# Shaping a minibinder against a DUF4276 family protein

A tyrosine projects from a helix of the target, a DUF4276 family protein from the Terrabacteria group, and several residues of the starting 89-residue minibinder gather around it. Beside it, the binder's third helix runs across a hydrophobic surface toward a cluster of charged side chains. All structures and binding outcomes here are predictions, unsupported by any measured affinity.

Target sequence, possibly a single domain: MNVLIIPEDFSKDQYILKPIIEALFKYLGLESTKVKVRVCQDPRLAGYVEALKWERIEKIINRYKSKIDIFILCVDRDGNEPRKKILDNLEEQAANILGTDQLFVAENAWQEVEVWLLAGH

Starting binder: DLDEFFKFFEKVFKNHPKVGKLFKDFFEYMPEAVKKKPTLKSIAVAIRGVLRFLSFASIARKNKNDDELSEEDAKKLIDEVKQEFKKVQ

Folding the sequences together gives this model.
């Protein structure tokens, strides 16, 4: 199973979100040899505004579509209700171009230092 | 390490014990829901649940004086994820 994290901030998502997702798979009982978690480096998004644009997300999905089973977009903000609706629309649009064996998840999450301690690093 | 995770969990919600219990029960629920139907969809729902938990934990840590709102939001978040699990099963 191949997972691609689409970063708003590559460095932050590589050191925060990737270890969290890997820890989740271990908690769910999924072996690390069967699951590969990667952070998208190319194309590189420049902040949350670009991360919310379907045109940018569609480009990334189409580039990695043949290789990735689950795409994860996590935007670093607190619970803004209008942003949740935008993210849900991105998920609907992604579902229209992904196969039945592929998924796109978009969520709004705070990634703070205390959360890094949860990742066990 | 699950022990360190639950210690962090208790630390984050020490001022919100009802919210803490809701999420503890939810984290015990998730592995069983995934095992029932171990598909990509079930795994994606589990990912969504963890991301929503992290967002809520950060907000709860900052909003000490908003206990009732935090509990209602926690219940809504958990129920939405549980409904997604039921939908994919």
């Amino acid at each position: 199973m191949n997972v691609l994290i689409i970063p708003e901030d590559f460095s932050k998502d590589q050191y925060i979100l990737k270890p969290i997702i890997e820890a989740l798979f271990k908690y769910l009982g999924l072996e690390s040899t069967k699951v590969k978690v990667r952070v998208c480096q190319d194309p590189r998004l420049a902040g949350y505004v670009e991360a919310l644009k379907w045109e940018r997300i569609e480009k990334i999905i189409n580039r990695y579509k043949s290789k990735i089973d689950i795409f994860i977009l996590c935007v670093d903000r607190d619970g803004n209700e209008p942003r949740k609706k935008i993210l849900d629309n991105l998920e609907e649009q992604a579902a229209n171009i992904l196969g039945t064996d592929q998924l796109f998840v978009a969520e709004n999450a705070w990634q703070e230092v205390e959360v890094w301690l949860l990742a066990g690093h | 390490d699950l022990d360190e995770f639950f210690k962090f969990f208790e630390k984050v919600f020490k001022n919100h014990p009802k919210v803490g219990k809701l999420f503890k029960d939810f984290f015990e629920y998730m592995p069983e829901a995934v095992k029932k139907k171990p598909t990509l969809k079930s795994i994606a729902v589990a990912i969504r649940g963890v991301l929503r938990f992290l967002s809520f934990a950060s907000i709860a840590r900052k909003n000490k004086n908003d206990d009732e709102l935090s509990e209602e939001d926690a219940k809504k978040l958990i129920d939405e994820v549980k409904q997604e699990f039921k939908k994919v099963q």

Each step changes the binder and is compared with the parent sequence, the best design up to that point.

## The first helix and the length of the third

The first step changes phenylalanine 5 to isoleucine and lysine 41 to isoleucine, and is predicted to be harmless. Position 5, in the first helix, loses its hold on target Leu118, while Ile41 meets target Leu103 as the lysine did. Neither original side chain seems essential here, but with no gain the parent sequence stays.

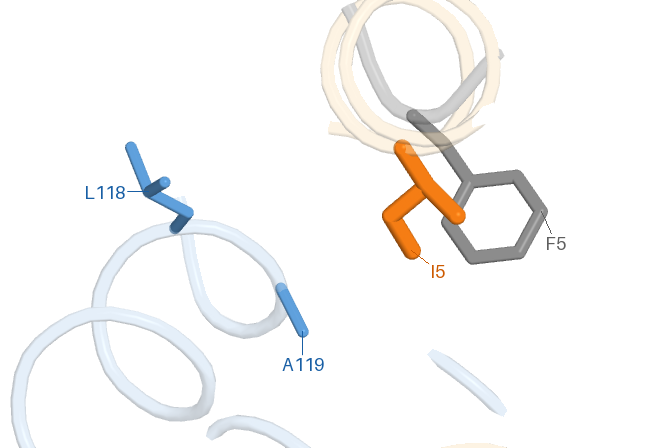
Phenylalanine 5 to isoleucine near target Leu118 and Ala119, with the old side chain gray, the new one orange and target residues blue. The close-ups each come from a single predicted structure, whose polar contacts are dashed; some don't hold up in repeat predictions, and the text doesn't count them.

Changing isoleucine 43 to glutamate and lysine 62 to phenylalanine underperforms in silico. The isoleucine sits among target Met1, Phe25, Leu30 and Ile70, and glutamate keeps only Met1 and Leu30. Phe62 gives up a salt bridge to target Glu112 and contact with Trp110. Both a charge in an oily pocket and a lost ion pair could be costly.

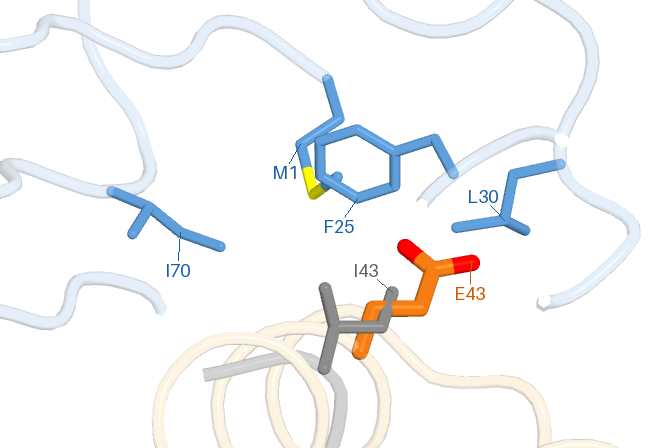
Isoleucine 43 to glutamate among target Met1, Phe25, Leu30 and Ile70.

Next, phenylalanine 5 to lysine, serine 55 to leucine and serine 58 to leucine together come out behind in the prediction. The serines lie against target Ala109 and Trp110, where leucines might crowd the surface. However, the variant has no reliably modelled placement, so contacts cannot explain the result.

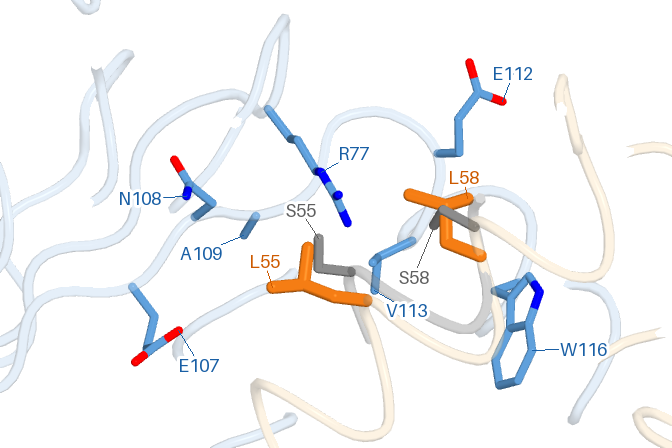
Serine 55 to leucine and serine 58 to leucine near target Arg77, Ala109 and Val113.

With leucine 2 to phenylalanine and serine 55 to glutamate, predicted binding is stronger. At the binder's N-terminus, the leucine meets only target Tyr27, whereas the ring also reaches Ala23 and Leu24. Glu55 trades contact with target Ala109 for a salt bridge to Arg77. Broader nonpolar contact and a matched charge may both contribute, and both changes enter the parent sequence.

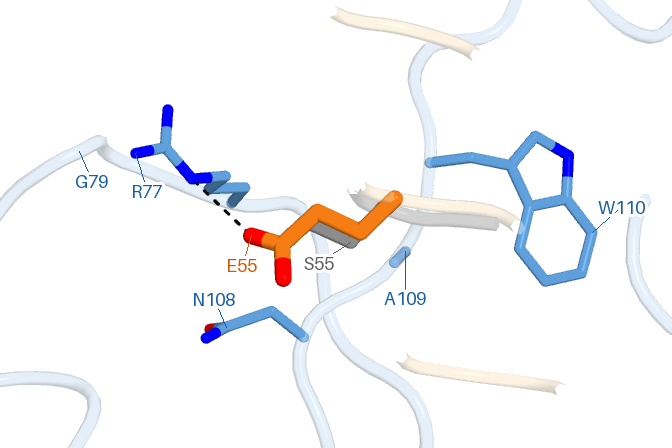
Serine 55 to glutamate beside target Arg77, Asn108 and Ala109.

Phenylalanine 8 to leucine with leucine 54 to valine is predicted to be harmful. Position 8 moves from target Leu117 and Leu118 to Trp116 and Ala119. Leu54 spans target Ile20 and Trp110, but the shorter valine only grazes Ile20, which suggests that reach matters there.

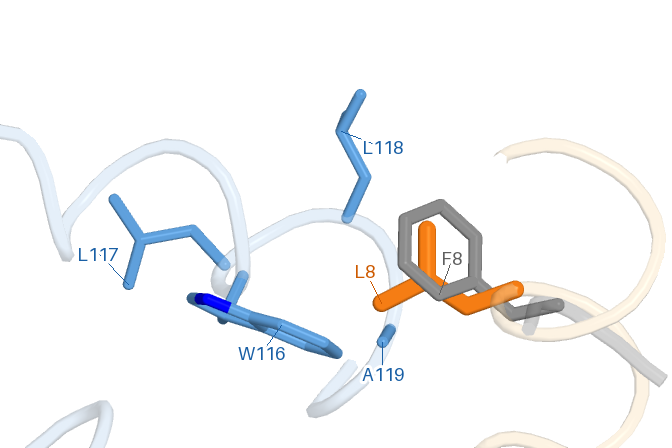
Phenylalanine 8 to leucine beside target Trp116, Leu117, Leu118 and Ala119.

## The face of the third helix and its neighbours

The combination of alanine 46 to valine, valine 50 to isoleucine and serine 58 to aspartate underperforms in silico. Val46 presses more fully against target Leu24 and Leu28, and Ile50 retains Leu24. Asp58 keeps target Trp110, adding Val113 and a hydrogen bond to the Gln111 backbone. These gains do not explain the decline, although an acid near target Glu112 and Glu114 may be unwelcome.

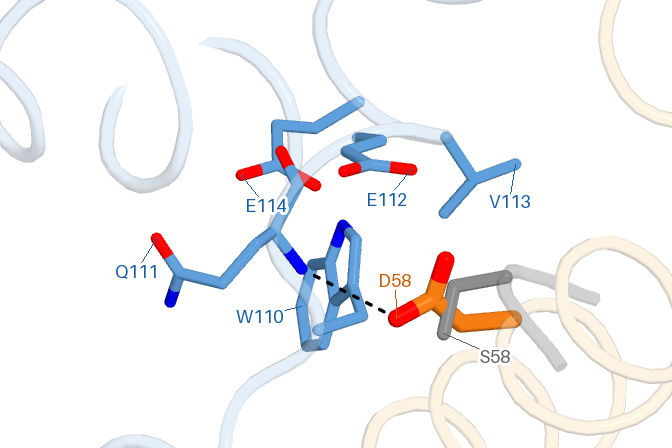
Serine 58 to aspartate near target Trp110, Gln111 and Val113.

Predicted binding is weaker after arginine 48 to asparagine and leucine 51 to glycine. The arginine forms salt bridges with target Glu91 and Glu107, which asparagine replaces with a hydrogen bond to Glu107. Glycine surrenders most of the leucine's contact with target Glu107 and Trp110, and may loosen the helix. The whole binder also shifts on the target.

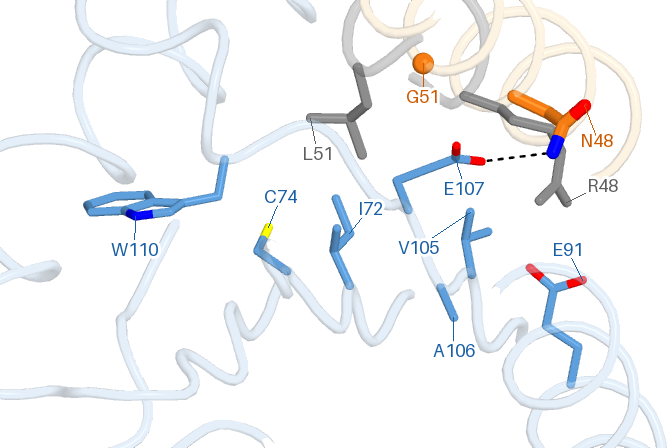
Leucine 51 to glycine and arginine 48 to asparagine near target Glu91, Glu107 and Trp110.

A step combining phenylalanine 2 to leucine, serine 58 to isoleucine and arginine 61 to tryptophan comes out far behind in the prediction. Leu2 retreats to target Tyr27 alone, and Ile58 stays against Trp110. Trp61 gains target Val115 and Ala119, but binder Leu54 loses Trp110. The added bulk may unsettle this end of the helix, though no single change can be blamed.

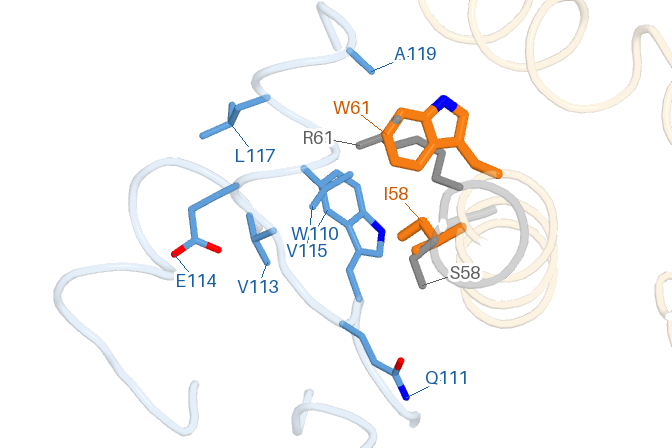
Serine 58 to isoleucine and arginine 61 to tryptophan near target Trp110, Val115 and Ala119.

Phenylalanine 27 to glutamine with arginine 48 to methionine is predicted to be very harmful. In the binder's second helix, Gln27 preserves the backbone hydrogen bond to target Tyr27. Uncharged Met48 loses both salt bridges and only brushes target Glu107. That loss is the likelier cause, although removing the ring could also disturb the binder's fold.

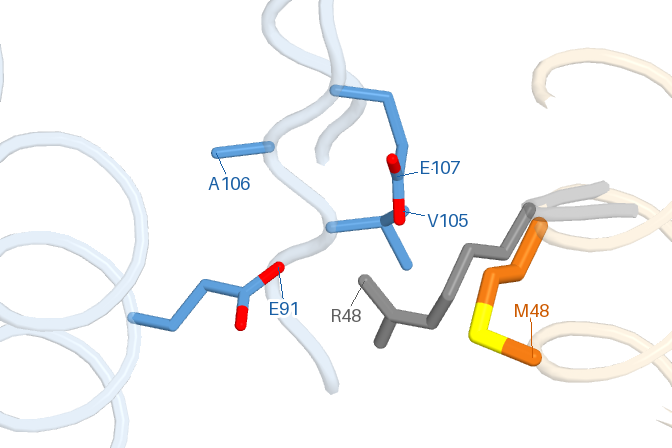
Arginine 48 to methionine near target Glu91, Val105 and Glu107.

## Around target Tyr27 and the start of the third helix

Phenylalanine 2 to tyrosine, paired with isoleucine 59 to alanine, underperforms in silico. Tyr2 keeps target Tyr27 but loses Ala23 and Leu24, perhaps because its hydroxyl suits that nonpolar patch poorly. Ala59 drops a marginal contact with target Arg77.

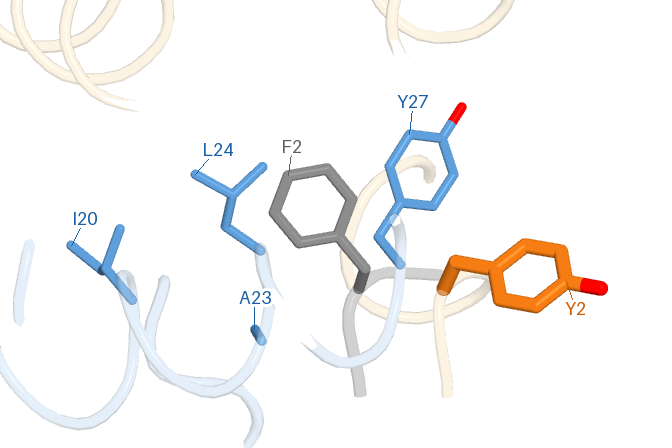
Phenylalanine 2 to tyrosine beside target Ala23, Leu24 and Tyr27.

Proline 31 to alanine and leucine 40 to phenylalanine yield weaker predicted binding. Ala31 holds target Tyr27 but lets go of Leu28. At the start of the third helix, Phe40 retains target Met1 and Asp69 while losing Ile70 and Asp101, so the ring may be too large to settle there.

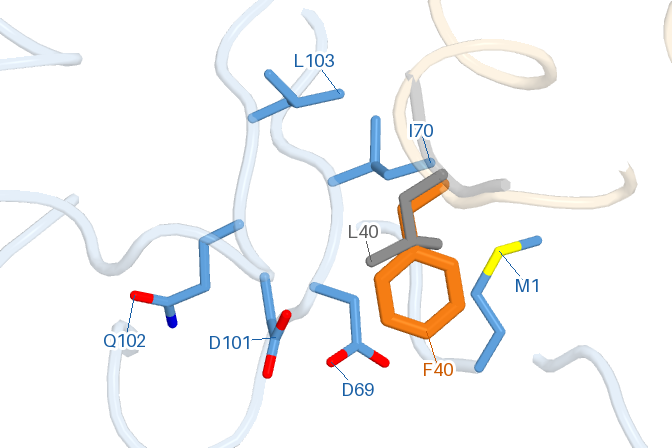
Leucine 40 to phenylalanine near target Met1, Asp69, Ile70 and Asp101.

The variant with glutamate 28 to tyrosine and leucine 54 to isoleucine comes out behind in the prediction. Position 28 still only skims target Tyr27, and Ile54 keeps Ile20 and Trp110. The contacts offer no explanation, though isoleucine, like valine earlier, branches close to the backbone and suits a helix less well than leucine.

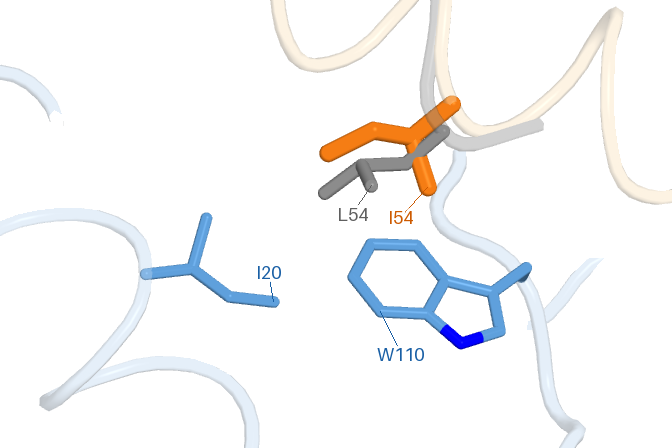
Leucine 54 to isoleucine with target Ile20 and Trp110.

Together, glutamate 28 to glutamine, alanine 44 to tyrosine and arginine 52 to glutamine are predicted to be harmful. Gln28 remains peripheral. Tyr44 extends beyond target Leu103 to Val105 and hydrogen-bonds to Glu91, but binder Leu40 loses target Met1 and Asp69. Gln52 reduces a salt bridge with target Glu107 to a hydrogen bond. Crowding or the missing charge may outweigh the new contacts.

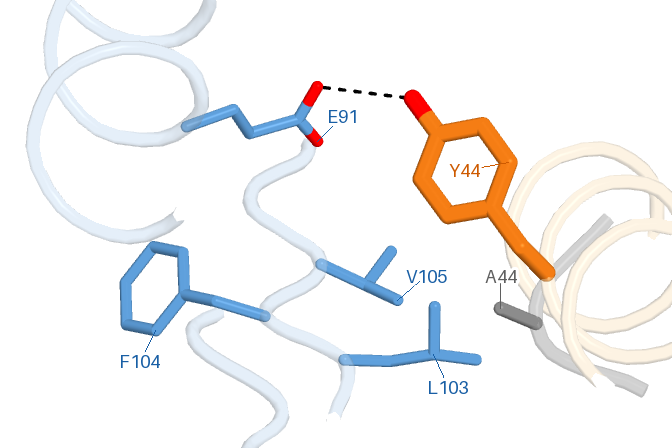
Alanine 44 to tyrosine near target Glu91, Leu103 and Val105.

## The rim of the interface

Changing leucine 40 to threonine, isoleucine 59 to lysine and arginine 61 to leucine outperforms the parent sequence in silico. Thr40 keeps the leucine's partners and adds a hydrogen bond to the backbone of target Asp101. Lys59 sits near target Arg77, a like charge, and Leu61 makes no lasting contact. The hydrogen bond is the visible gain, but its contribution is not isolated. All three changes are carried forward.

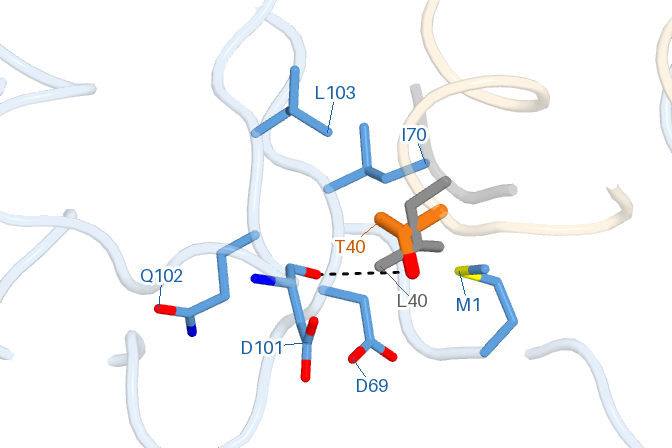
Leucine 40 to threonine beside target Asp69, Ile70 and Asp101.

Phenylalanine 8 to tyrosine with leucine 61 to glutamate leaves predicted binding about level. Neither position has a stable target contact in this parent sequence. Tyr8 finds target Trp116 and Glu61 grazes Glu112, apparently to little effect, and neither is adopted.

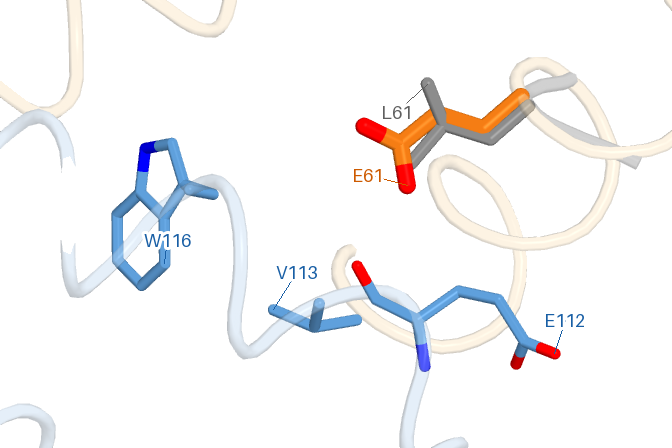
Leucine 61 to glutamate near target Glu112, Val113 and Trp116.

The pairing of glutamate 4 to phenylalanine and proline 31 to arginine is predicted to be helpful. Phe4 keeps target His121 and adds Leu117, a natural partner for a nonpolar ring. Arg31 lies against target Tyr27 and Leu28, as the proline does, and binder Phe5 now meets target Ala23 and Leu24. The first helix may be better seated, and both changes join the parent sequence.

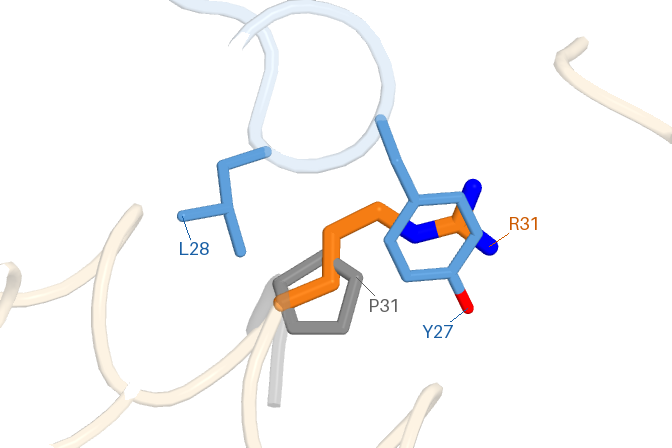
Proline 31 to arginine beside target Tyr27 and Leu28.

After phenylalanine 4 to tyrosine, isoleucine 43 to leucine and leucine 51 to alanine, predicted binding is much weaker. Tyr4 leaves target Leu117 and His121 for Gly120. Leu43 keeps its pocket and adds target Met1, while Ala51 loses Cys74, though it touches Trp110. Binder Leu54 also loses target Ile20. Thinner packing around positions 4 and 51 is a plausible cause.

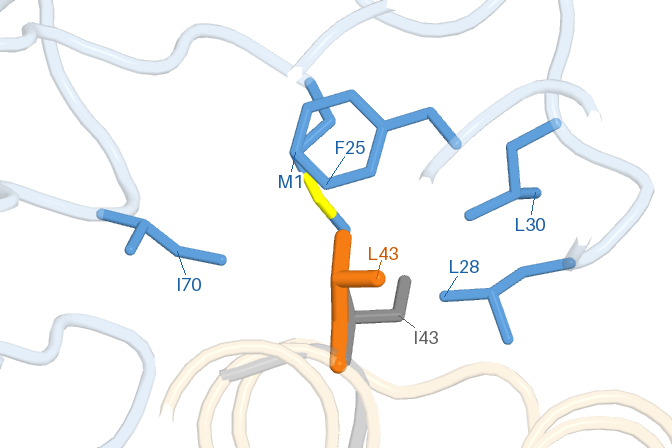
Isoleucine 43 to leucine among target Met1, Phe25, Leu30 and Ile70.

Lysine 35 to methionine with threonine 40 to valine is predicted to be harmless, and the parent sequence stands. Position 35 stays at the fringe of target Leu28. Val40 keeps target Asp69, Ile70 and Asp101 but loses Leu103 and the hydrogen bond, suggesting that this bond is dispensable.

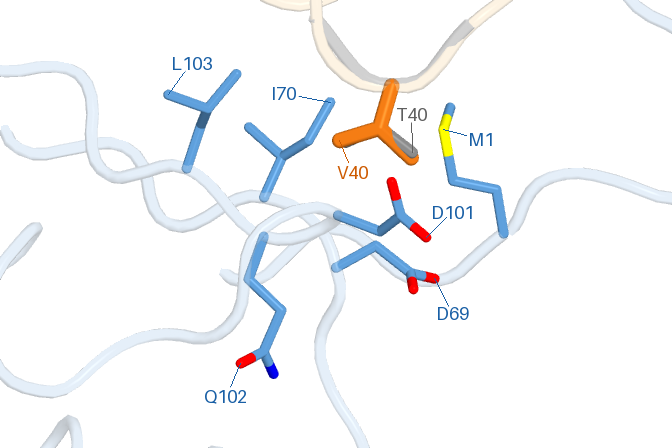
Threonine 40 to valine near target Asp69, Ile70, Asp101 and Leu103.

Threonine 40 to serine and serine 58 to tryptophan come out even in the prediction, and are not retained. Ser40 touches only target Ile70. Trp58 keeps target Trp110 and exchanges Val113 for Glu112 and Val115, while binder Lys62 loses Glu112. Either both positions are tolerant or the effects cancel.

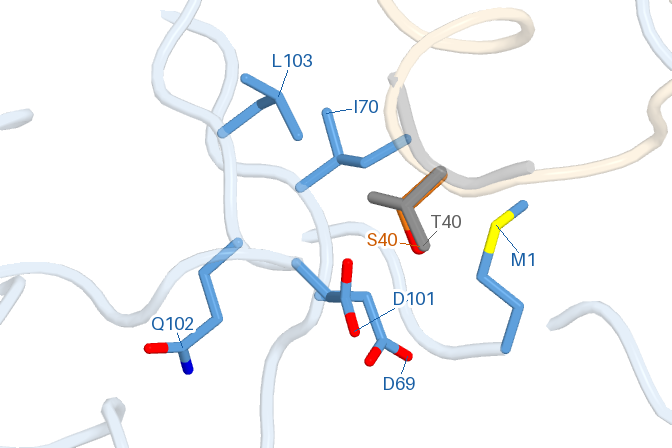
Threonine 40 to serine near target Asp69, Ile70 and Asp101.

## What the target asks of a binder

The best design carries Phe2, Phe4, Arg31, Thr40, Glu55, Lys59 and Leu61. It far outperforms the starting binder in silico, and its interface is modelled with confidence.

Final binder: DFDFFFKFFEKVFKNHPKVGKLFKDFFEYMREAVKKKPTTKSIAVAIRGVLRFLEFASKALKNKNDDELSEEDAKKLIDEVKQEFKKVQ

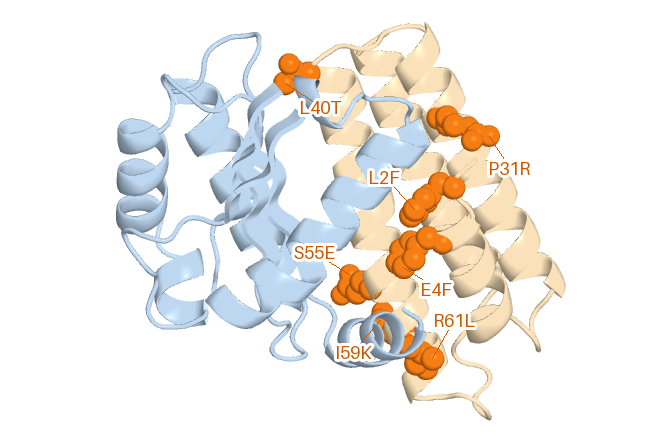
The final complex, with the target pale blue, the binder pale orange and side chains that differ from the start as orange spheres.

Because every step combines changes, preferences at single positions remain inferences. The predictions favor a nonpolar face on the third helix: Ile43 and Ile47 against target Phe25 and Ile70, Val50 against Leu24, Leu51 against Cys74, and Leu54 between Ile20 and Trp110. Alongside it they favor complementary charges, with Arg48 bridging target Glu91 and Glu107, Arg52 pairing with Glu107, and Glu55 with Arg77.

Near the binder's N-terminus, the predictions favor phenylalanine at position 2, against target Tyr27, and at position 4, against Leu117 and His121. Position 40 appears to suit a small side chain, with or without a hydrogen bond.

Changes to avoid, on this computed evidence, include removing the charge at 48 or 52, burying an acid at 43, shrinking 51, and placing valine or isoleucine at 54. Large rings at 40 or 44 and tyrosine at 2 or 4 likewise appear only in variants with weaker predicted binding.